Q: The target is a PepSY-like beta-lactamase inhibitor from Pedobacter: MKKIILSAAFFAIAGLTTVNANEIKSNPIIVAVQDSTTKTPVELKDLPDPVKATLASEKYKVWTPTAAFLVTKADKTQYYHVDVKKEEELSSLKITKDGTVIE

The starting nanobody, numbered sequentially, is: DVQLVESGGGLVQPGGSLRLSCAASESIAGSLYDAWYRQGPGEQRELVAVIFSDGSIIYADSVKGRFTISRDNAKNMVYLLMSNLRPEDTAVYYCNRPGPTPWGQGTQVTVSS

Co-folded model of the target and the binder:
């Protein structure tokens, strides 16, 4: 779905340049920014060592990791989305590859 | 309720070695990881080493090449072999795991001439 969607979109829209003329009439014409944010599952064991170290640090150890994803934003910046659980409370962390928590 | 008891600390001269033990009251086989931490005087508790269920290991940069973490699932034990000890390794050492498991008393390691 991630890379396949991108490849299929390119191949399926080989005539996209000809379609642009038809959109000139639209009111208002907003060039739609395609959301190229992707979210790829990552096994917990495959997280980068700095991310694993952050999850095991005293501050975060109370949260048990349950699932992880590599998120690639439209501007190509990346972070790991880690689902976590504390007893019955569910939450998530956004962690850069160097182990910095951003949300 | 899992209880963790640290032991094996003591007074040692620089360059010496100690082996710390972490005894778990229940099986450790189901834990995503087990880890050692330390807290020096006036400092925050910091991660020292962690061993994951798949066997992968992470060390703090300050202890790489000197410390070795290991597990014995049959005995419900986690170990920290500390070699070439330095005065800055002086701390109370704790083991723990993910989730709500309370901190134990820890075991004091003092590296002093």
């Amino acid at each position: 779905m991630k890379k396949i969607i991108l490849s299929a979109a390119f191949f399926a829209i080989a005539g996209l340049t000809t379609v642009n003329a038809n959109e000139i009439k639209s009111n208002p014409i907003i060039v739609a920014v395609q959301d190229s944010t992707t979210k790829t599952p990552v096994e917990l064991k495959d997280l980068p060592d700095p991310v694993k170290a952050t999850l095991a640090s005293e501050k975060y150890k109370v949260w048990t990791p349950t699932a992880a994803f590599l998120v690639t934003k439209a501007d190509k910046t990346q972070y790991y989305h880690v689902d976590v659980k504390k007893e019955e409370e569910l939450s998530s962390l956004k962690i850069t590859k160097d182990g910095t928590v951003i949300e | 309720d899992v209880q963790l008891v640290e032991s094996g600390g003591g007074l040692v001269q620089p360059g010496g070695s100690l082996r710390l033990s972490c005894a778990a009251s229940e099986s450790i086989a189901g834990s995503l990881y087990d880890a050692w931490y330390r807290q020096g005087p006036g400092e925050q508790r910091e991660l020292v080493a962690v061993i994951f269920s798949d066997g992968s290991i992470i060390y703090a940069d300050s202890v790489k090449g000197r410390f070795t973490i290991s597990r014995d699932n049959a005995k419900n034990m986690v170990y920290l072999l500390m070699s070439n000890l330095r005065p800055e390794d002086t701390a109370v050492y704790y083991c723990n795991r993910p989730g709500p498991t309370p901190w134990g008393q820890g075991t004091q390691v003092t590296v002093s001439s």

Where do they meet?

A: Mainly along the target's helical residues between K45 and K61, with the neighbouring T64 and P65. The binder's CDR2 faces target K45, D49 and K52, CDR1 reaches A56 and P65, and CDR3 hydrogen-bonds to K61. Framework R45 forms a salt bridge with target E58. Every structure and outcome here is a model's prediction, with no binding measurements behind it.

Q: What does F52→W in CDR2 do?

A: It is expected to enhance affinity, and becomes the parent. Phenylalanine lies against target K52, while the larger indole also reaches L55, probably covering more nonpolar surface. Binder D54 gains a salt bridge to K52, and binder V50 meets target A56.

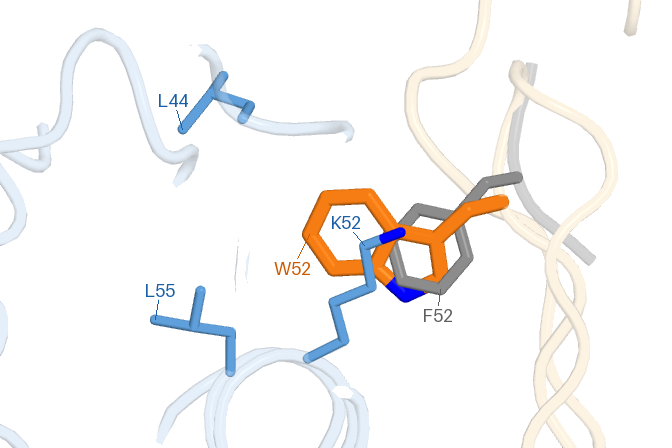
F52→W beside L44, K52 and L55, with the old side chain gray, the new orange and target residues blue. Dashes in these pictures mark polar contacts in a single prediction; some don't hold up in repeat predictions, and the text doesn't count them.

Q: And Y33→F in CDR1?

A: The design ranks about level, so the parent stays. Removing the hydroxyl loses a hydrogen bond to target L55's backbone, but the ring rests on L55 and A56, which may compensate.

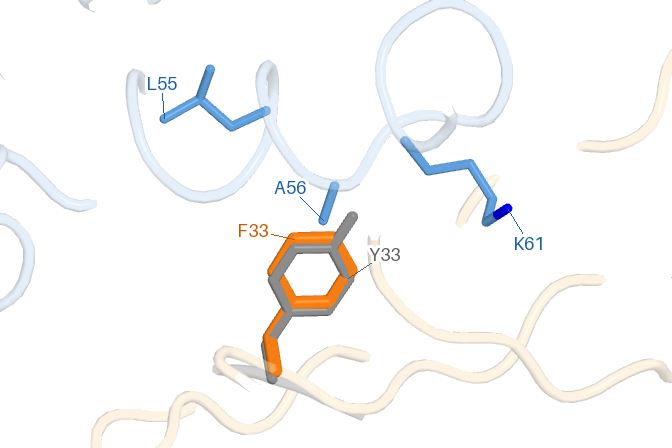
Y33→F near target L55, A56 and K61.

Q: What about S56→D in CDR2 with R97→Y in CDR3?

A: The ranking hardly moves, and neither is kept. Aspartate turns a hydrogen bond with target K52 into a salt bridge, but sits near the negative D49, possibly cancelling the gain. Residue 97 bonds to target K61 through its backbone, which tyrosine preserves.

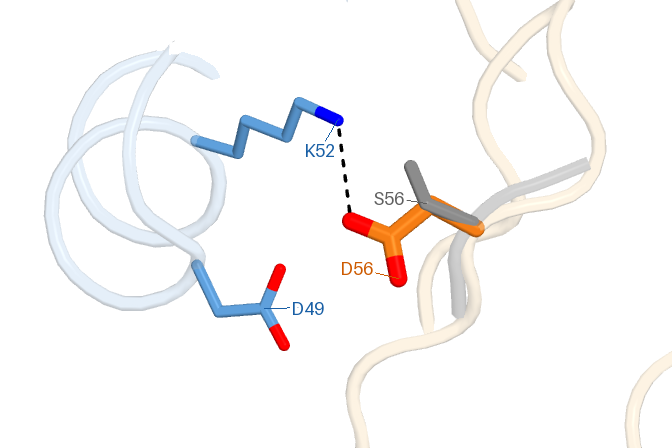
S56→D near target D49 and K52.

Q: Suppose L32→I in CDR1 comes with W52→F?

A: The modelled interface deteriorates. Isoleucine keeps target P65 but loses L44, phenylalanine gives up L55, and binder D54's salt bridge disappears. Undoing the tryptophan plausibly explains some of this, leaving isoleucine's share unclear.

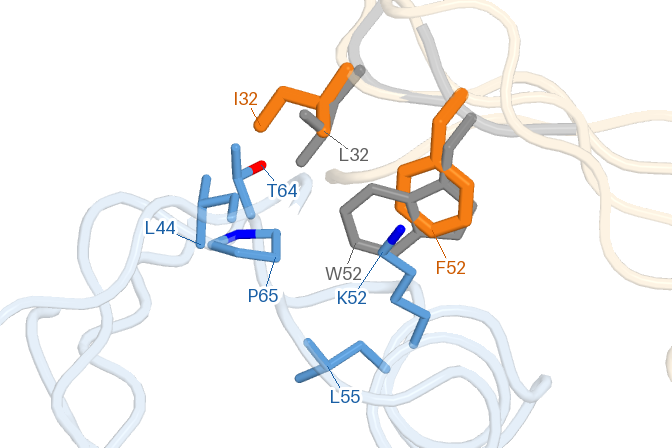
L32→I and W52→F with target L44, K52, L55, T64 and P65.

Q: How does G99→V in CDR3 fare?

A: It is expected to be a much weaker binder. Glycine's backbone hydrogen-bonds to target K61, whereas valine contacts V62 and T64 instead. Binder Y33 also loses its bond to target L55, and binder W103 leaves E58. The branched side chain probably forces a shift that new contacts cannot repay.

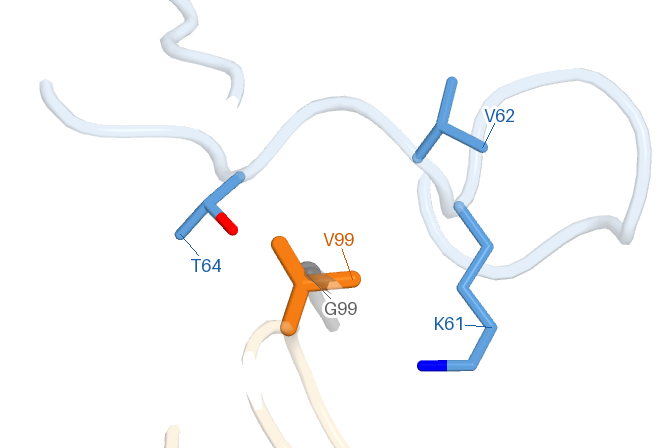
G99→V among target K61, V62 and T64.

Q: And N96→Y with R97→Y, both in CDR3?

A: The calculation strongly disfavors them, finding no reliable bound arrangement. In the parent, both positions touch target K61. Since Y97 was tolerated in another pairing, crowding by Y96 is the likelier cause.

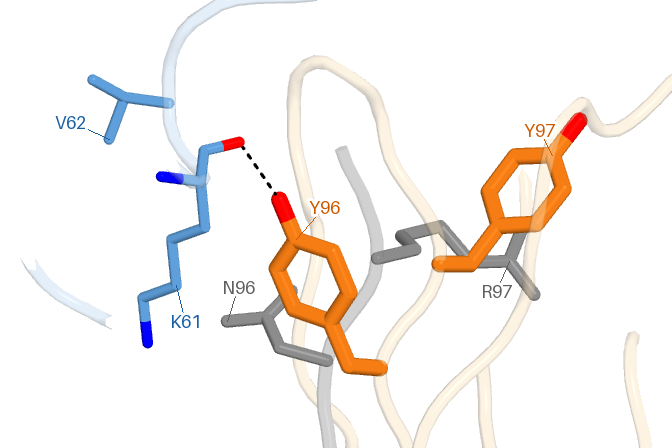
N96→Y and R97→Y near target K61 and V62.

Q: What happens with Y33→K plus V50→I in CDR2?

A: The design ranks far worse, and its placement becomes uncertain. Both original residues cover target A56. A charge or extra bulk could be unwelcome over that small nonpolar residue, but the effects cannot be separated.

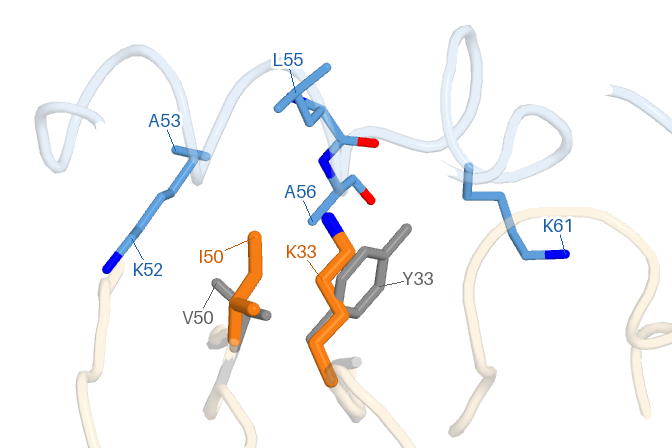
Y33→K and V50→I overlaid on the parent's pose, near target K52, A53, L55, A56 and K61.

Q: What of P100→V in CDR3?

A: It is expected to reduce affinity. Proline only grazes target V62 and E87. Valine's backbone bonds to target K61, but binder R97 and G99 each lose a bond to it, suggesting a less favorable loop shape.

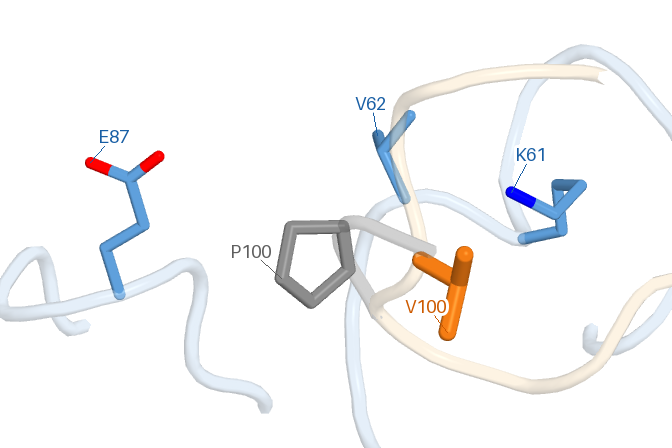
P100→V near target K61, V62 and E87.

Q: And D34→M in CDR1 with D54→E in CDR2?

A: The modelled interface improves, and this design becomes the parent. Glutamate keeps aspartate's contact with target K45 and salt bridge to K52, while binder S56 now nestles against K52. Position 34 has no consistent target contact either way. Longer reach at 54 or an indirect effect of methionine might help, but neither is isolated.

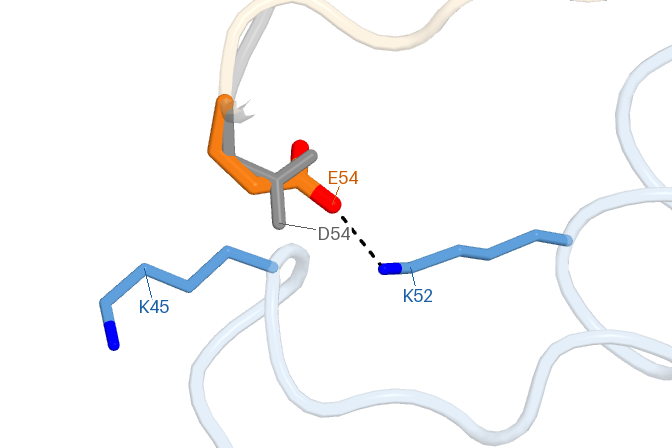
D54→E with target K45 and K52.

Q: What about L32→D with E54→D?

A: A far weaker binder is expected, with no dependable pose. Earlier designs accommodated D54, so suspicion falls on position 32, where a charge replaces leucine against the nonpolar target L44 and P65.

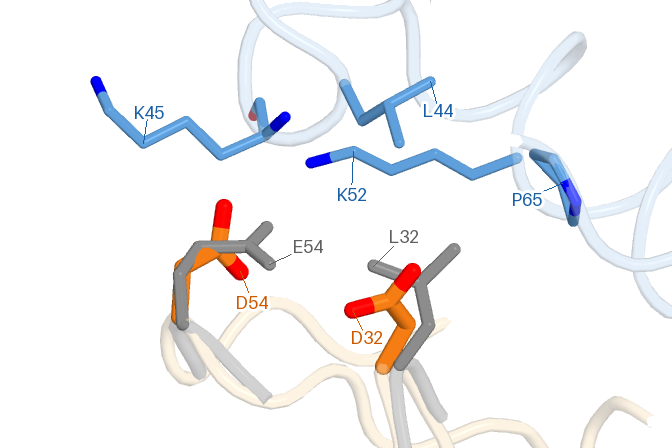
L32→D and E54→D overlaid on the parent's pose, near target L44, K45, K52 and P65.

Q: How about I58→W in CDR2 with P98→L in CDR3?

A: The modelled interface deteriorates sharply. Tryptophan keeps target D49 but trades K52 for A53, leucine retains proline's contact with T64, and binder L32 loses target L44. Added bulk or lost loop rigidity could be responsible.

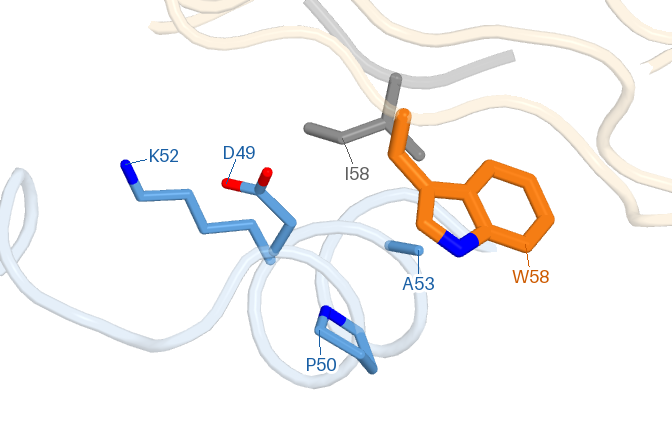
I58→W by target D49, P50, K52 and A53.

Q: And P100→Y?

A: The calculation disfavors it. Tyrosine lies against target V62, K86 and E87, making more contact than proline does, so the contacts do not explain the decline.

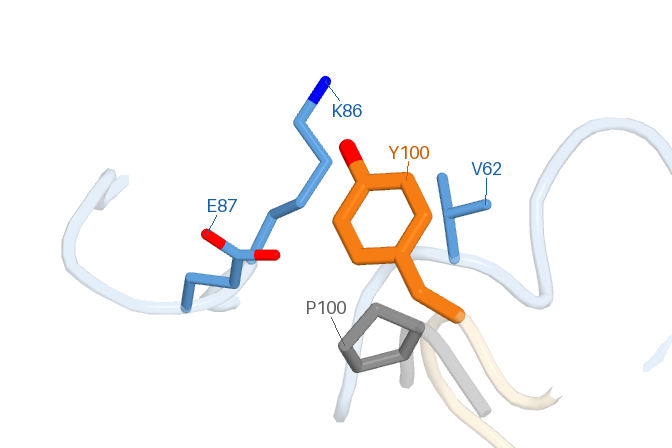
P100→Y with target V62, K86 and E87.

Q: What do Y33→N and G99→N do together?

A: They are expected to reduce affinity greatly, and the model cannot settle on a complex. One removes the ring over target A56, and the other adds a side chain where the backbone meets target K61. Either could disrupt the fit.

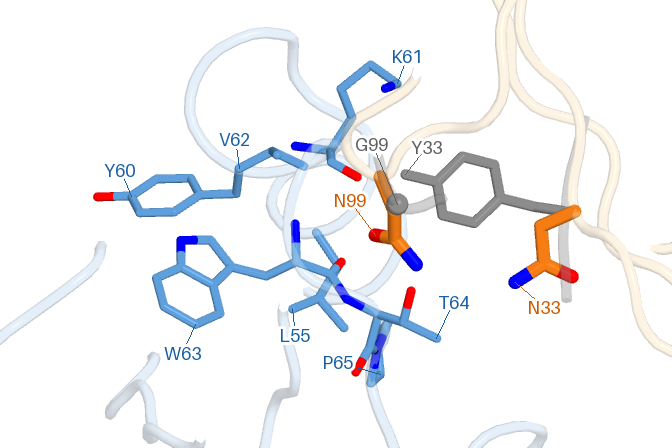
Y33→N and G99→N overlaid on the parent's pose, near target L55 and Y60 through P65.

Q: What about L32→F with S56→G?

A: This design ranks much worse. Phenylalanine keeps target L44 but moves from P65 to T64. Glycine loses serine's hydrogen bond and only brushes target K52, while binder E54's salt bridge breaks. Both patches change, so neither swap can be singled out.

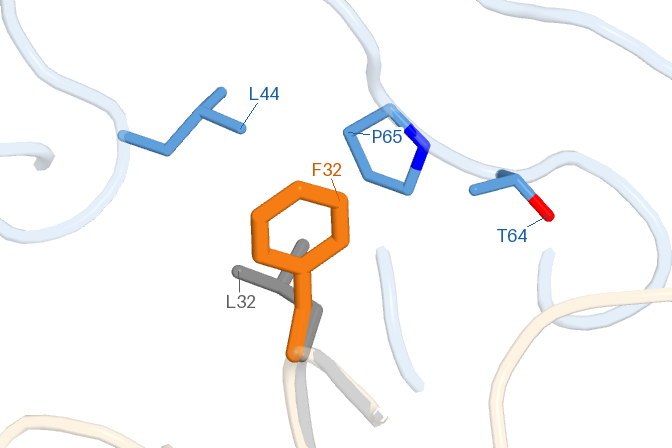
L32→F near target L44, T64 and P65.

Q: And W52→E with G99→T?

A: Predicted affinity falls steeply, with no trustworthy pose. Glutamate might pair with target K52, but lacks the indole's broad surface for covering it and L55. Threonine branches like the disfavored valine at 99, so both swaps are suspect.

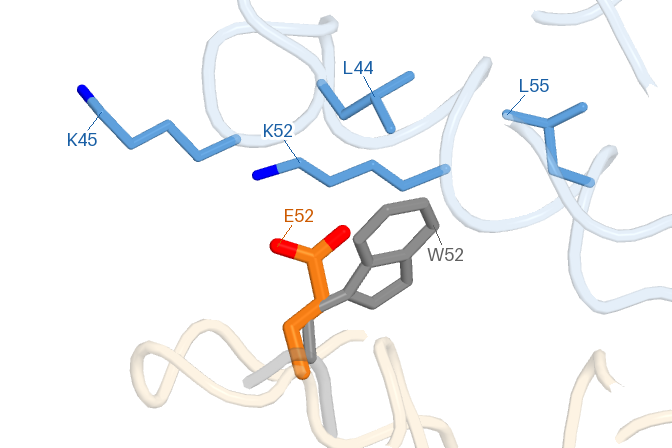
W52→E overlaid on the parent's pose, near target L44, K45, K52 and L55.

Q: What does P100→N do?

A: The ranking is essentially unchanged, and the parent stays. Asparagine hydrogen-bonds to target E87, which proline scarcely reaches, perhaps offsetting lost rigidity.

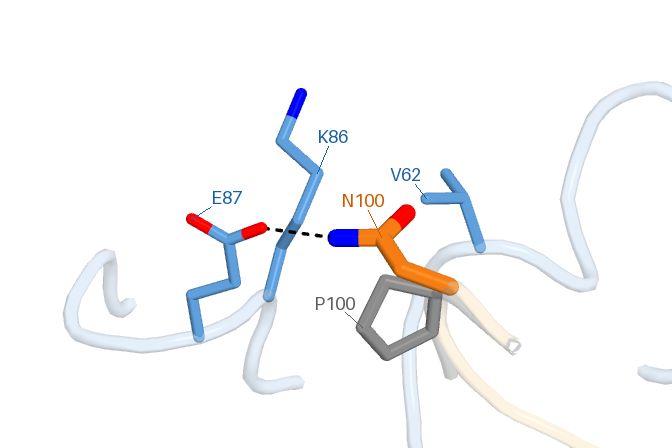
P100→N near target V62, K86 and E87.

Q: Which design is best overall?

A: The one carrying F52→W, D34→M and D54→E, which ranks better than the start and has a confidently modelled interface: DVQLVESGGGLVQPGGSLRLSCAASESIAGSLYMAWYRQGPGEQRELVAVIWSEGSIIYADSVKGRFTISRDNAKNMVYLLMSNLRPEDTAVYYCNRPGPTPWGQGTQVTVSS

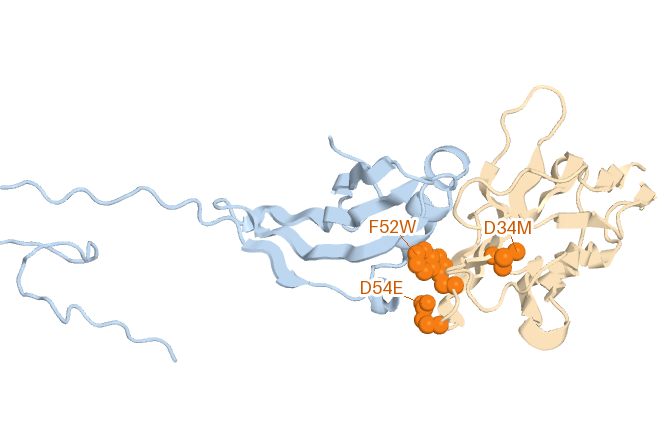
The final complex, with the target pale blue, the binder pale orange and the changed side chains as orange spheres.

Q: What does this target want from a binder?

A: The predictions favor surrounding target K52 with CDR2: tryptophan at 52, which also reaches L55, an acid at 54, a small hydrogen-bonding residue at 56, and isoleucine at 58. Glutamate at 54 is favored together with methionine at 34. In CDR1, they favor leucine at 32 against target L44 and P65, and an aromatic ring at 33 over A56.

In CDR3, they favor glycine at 99, whose backbone holds target K61, and proline or asparagine at 100. Framework Y37, R45, L47 and W103 contact the target's helical stretch from A53 to K61, but are never varied.

Avoid valine at 99, and valine or tyrosine at 100. Paired swaps also caution against charges at 32, 33 or 52, and extra bulk at 58 or 96. Extra contacts alone do not ensure a better prediction, especially when those around target K52 and K61 are disturbed.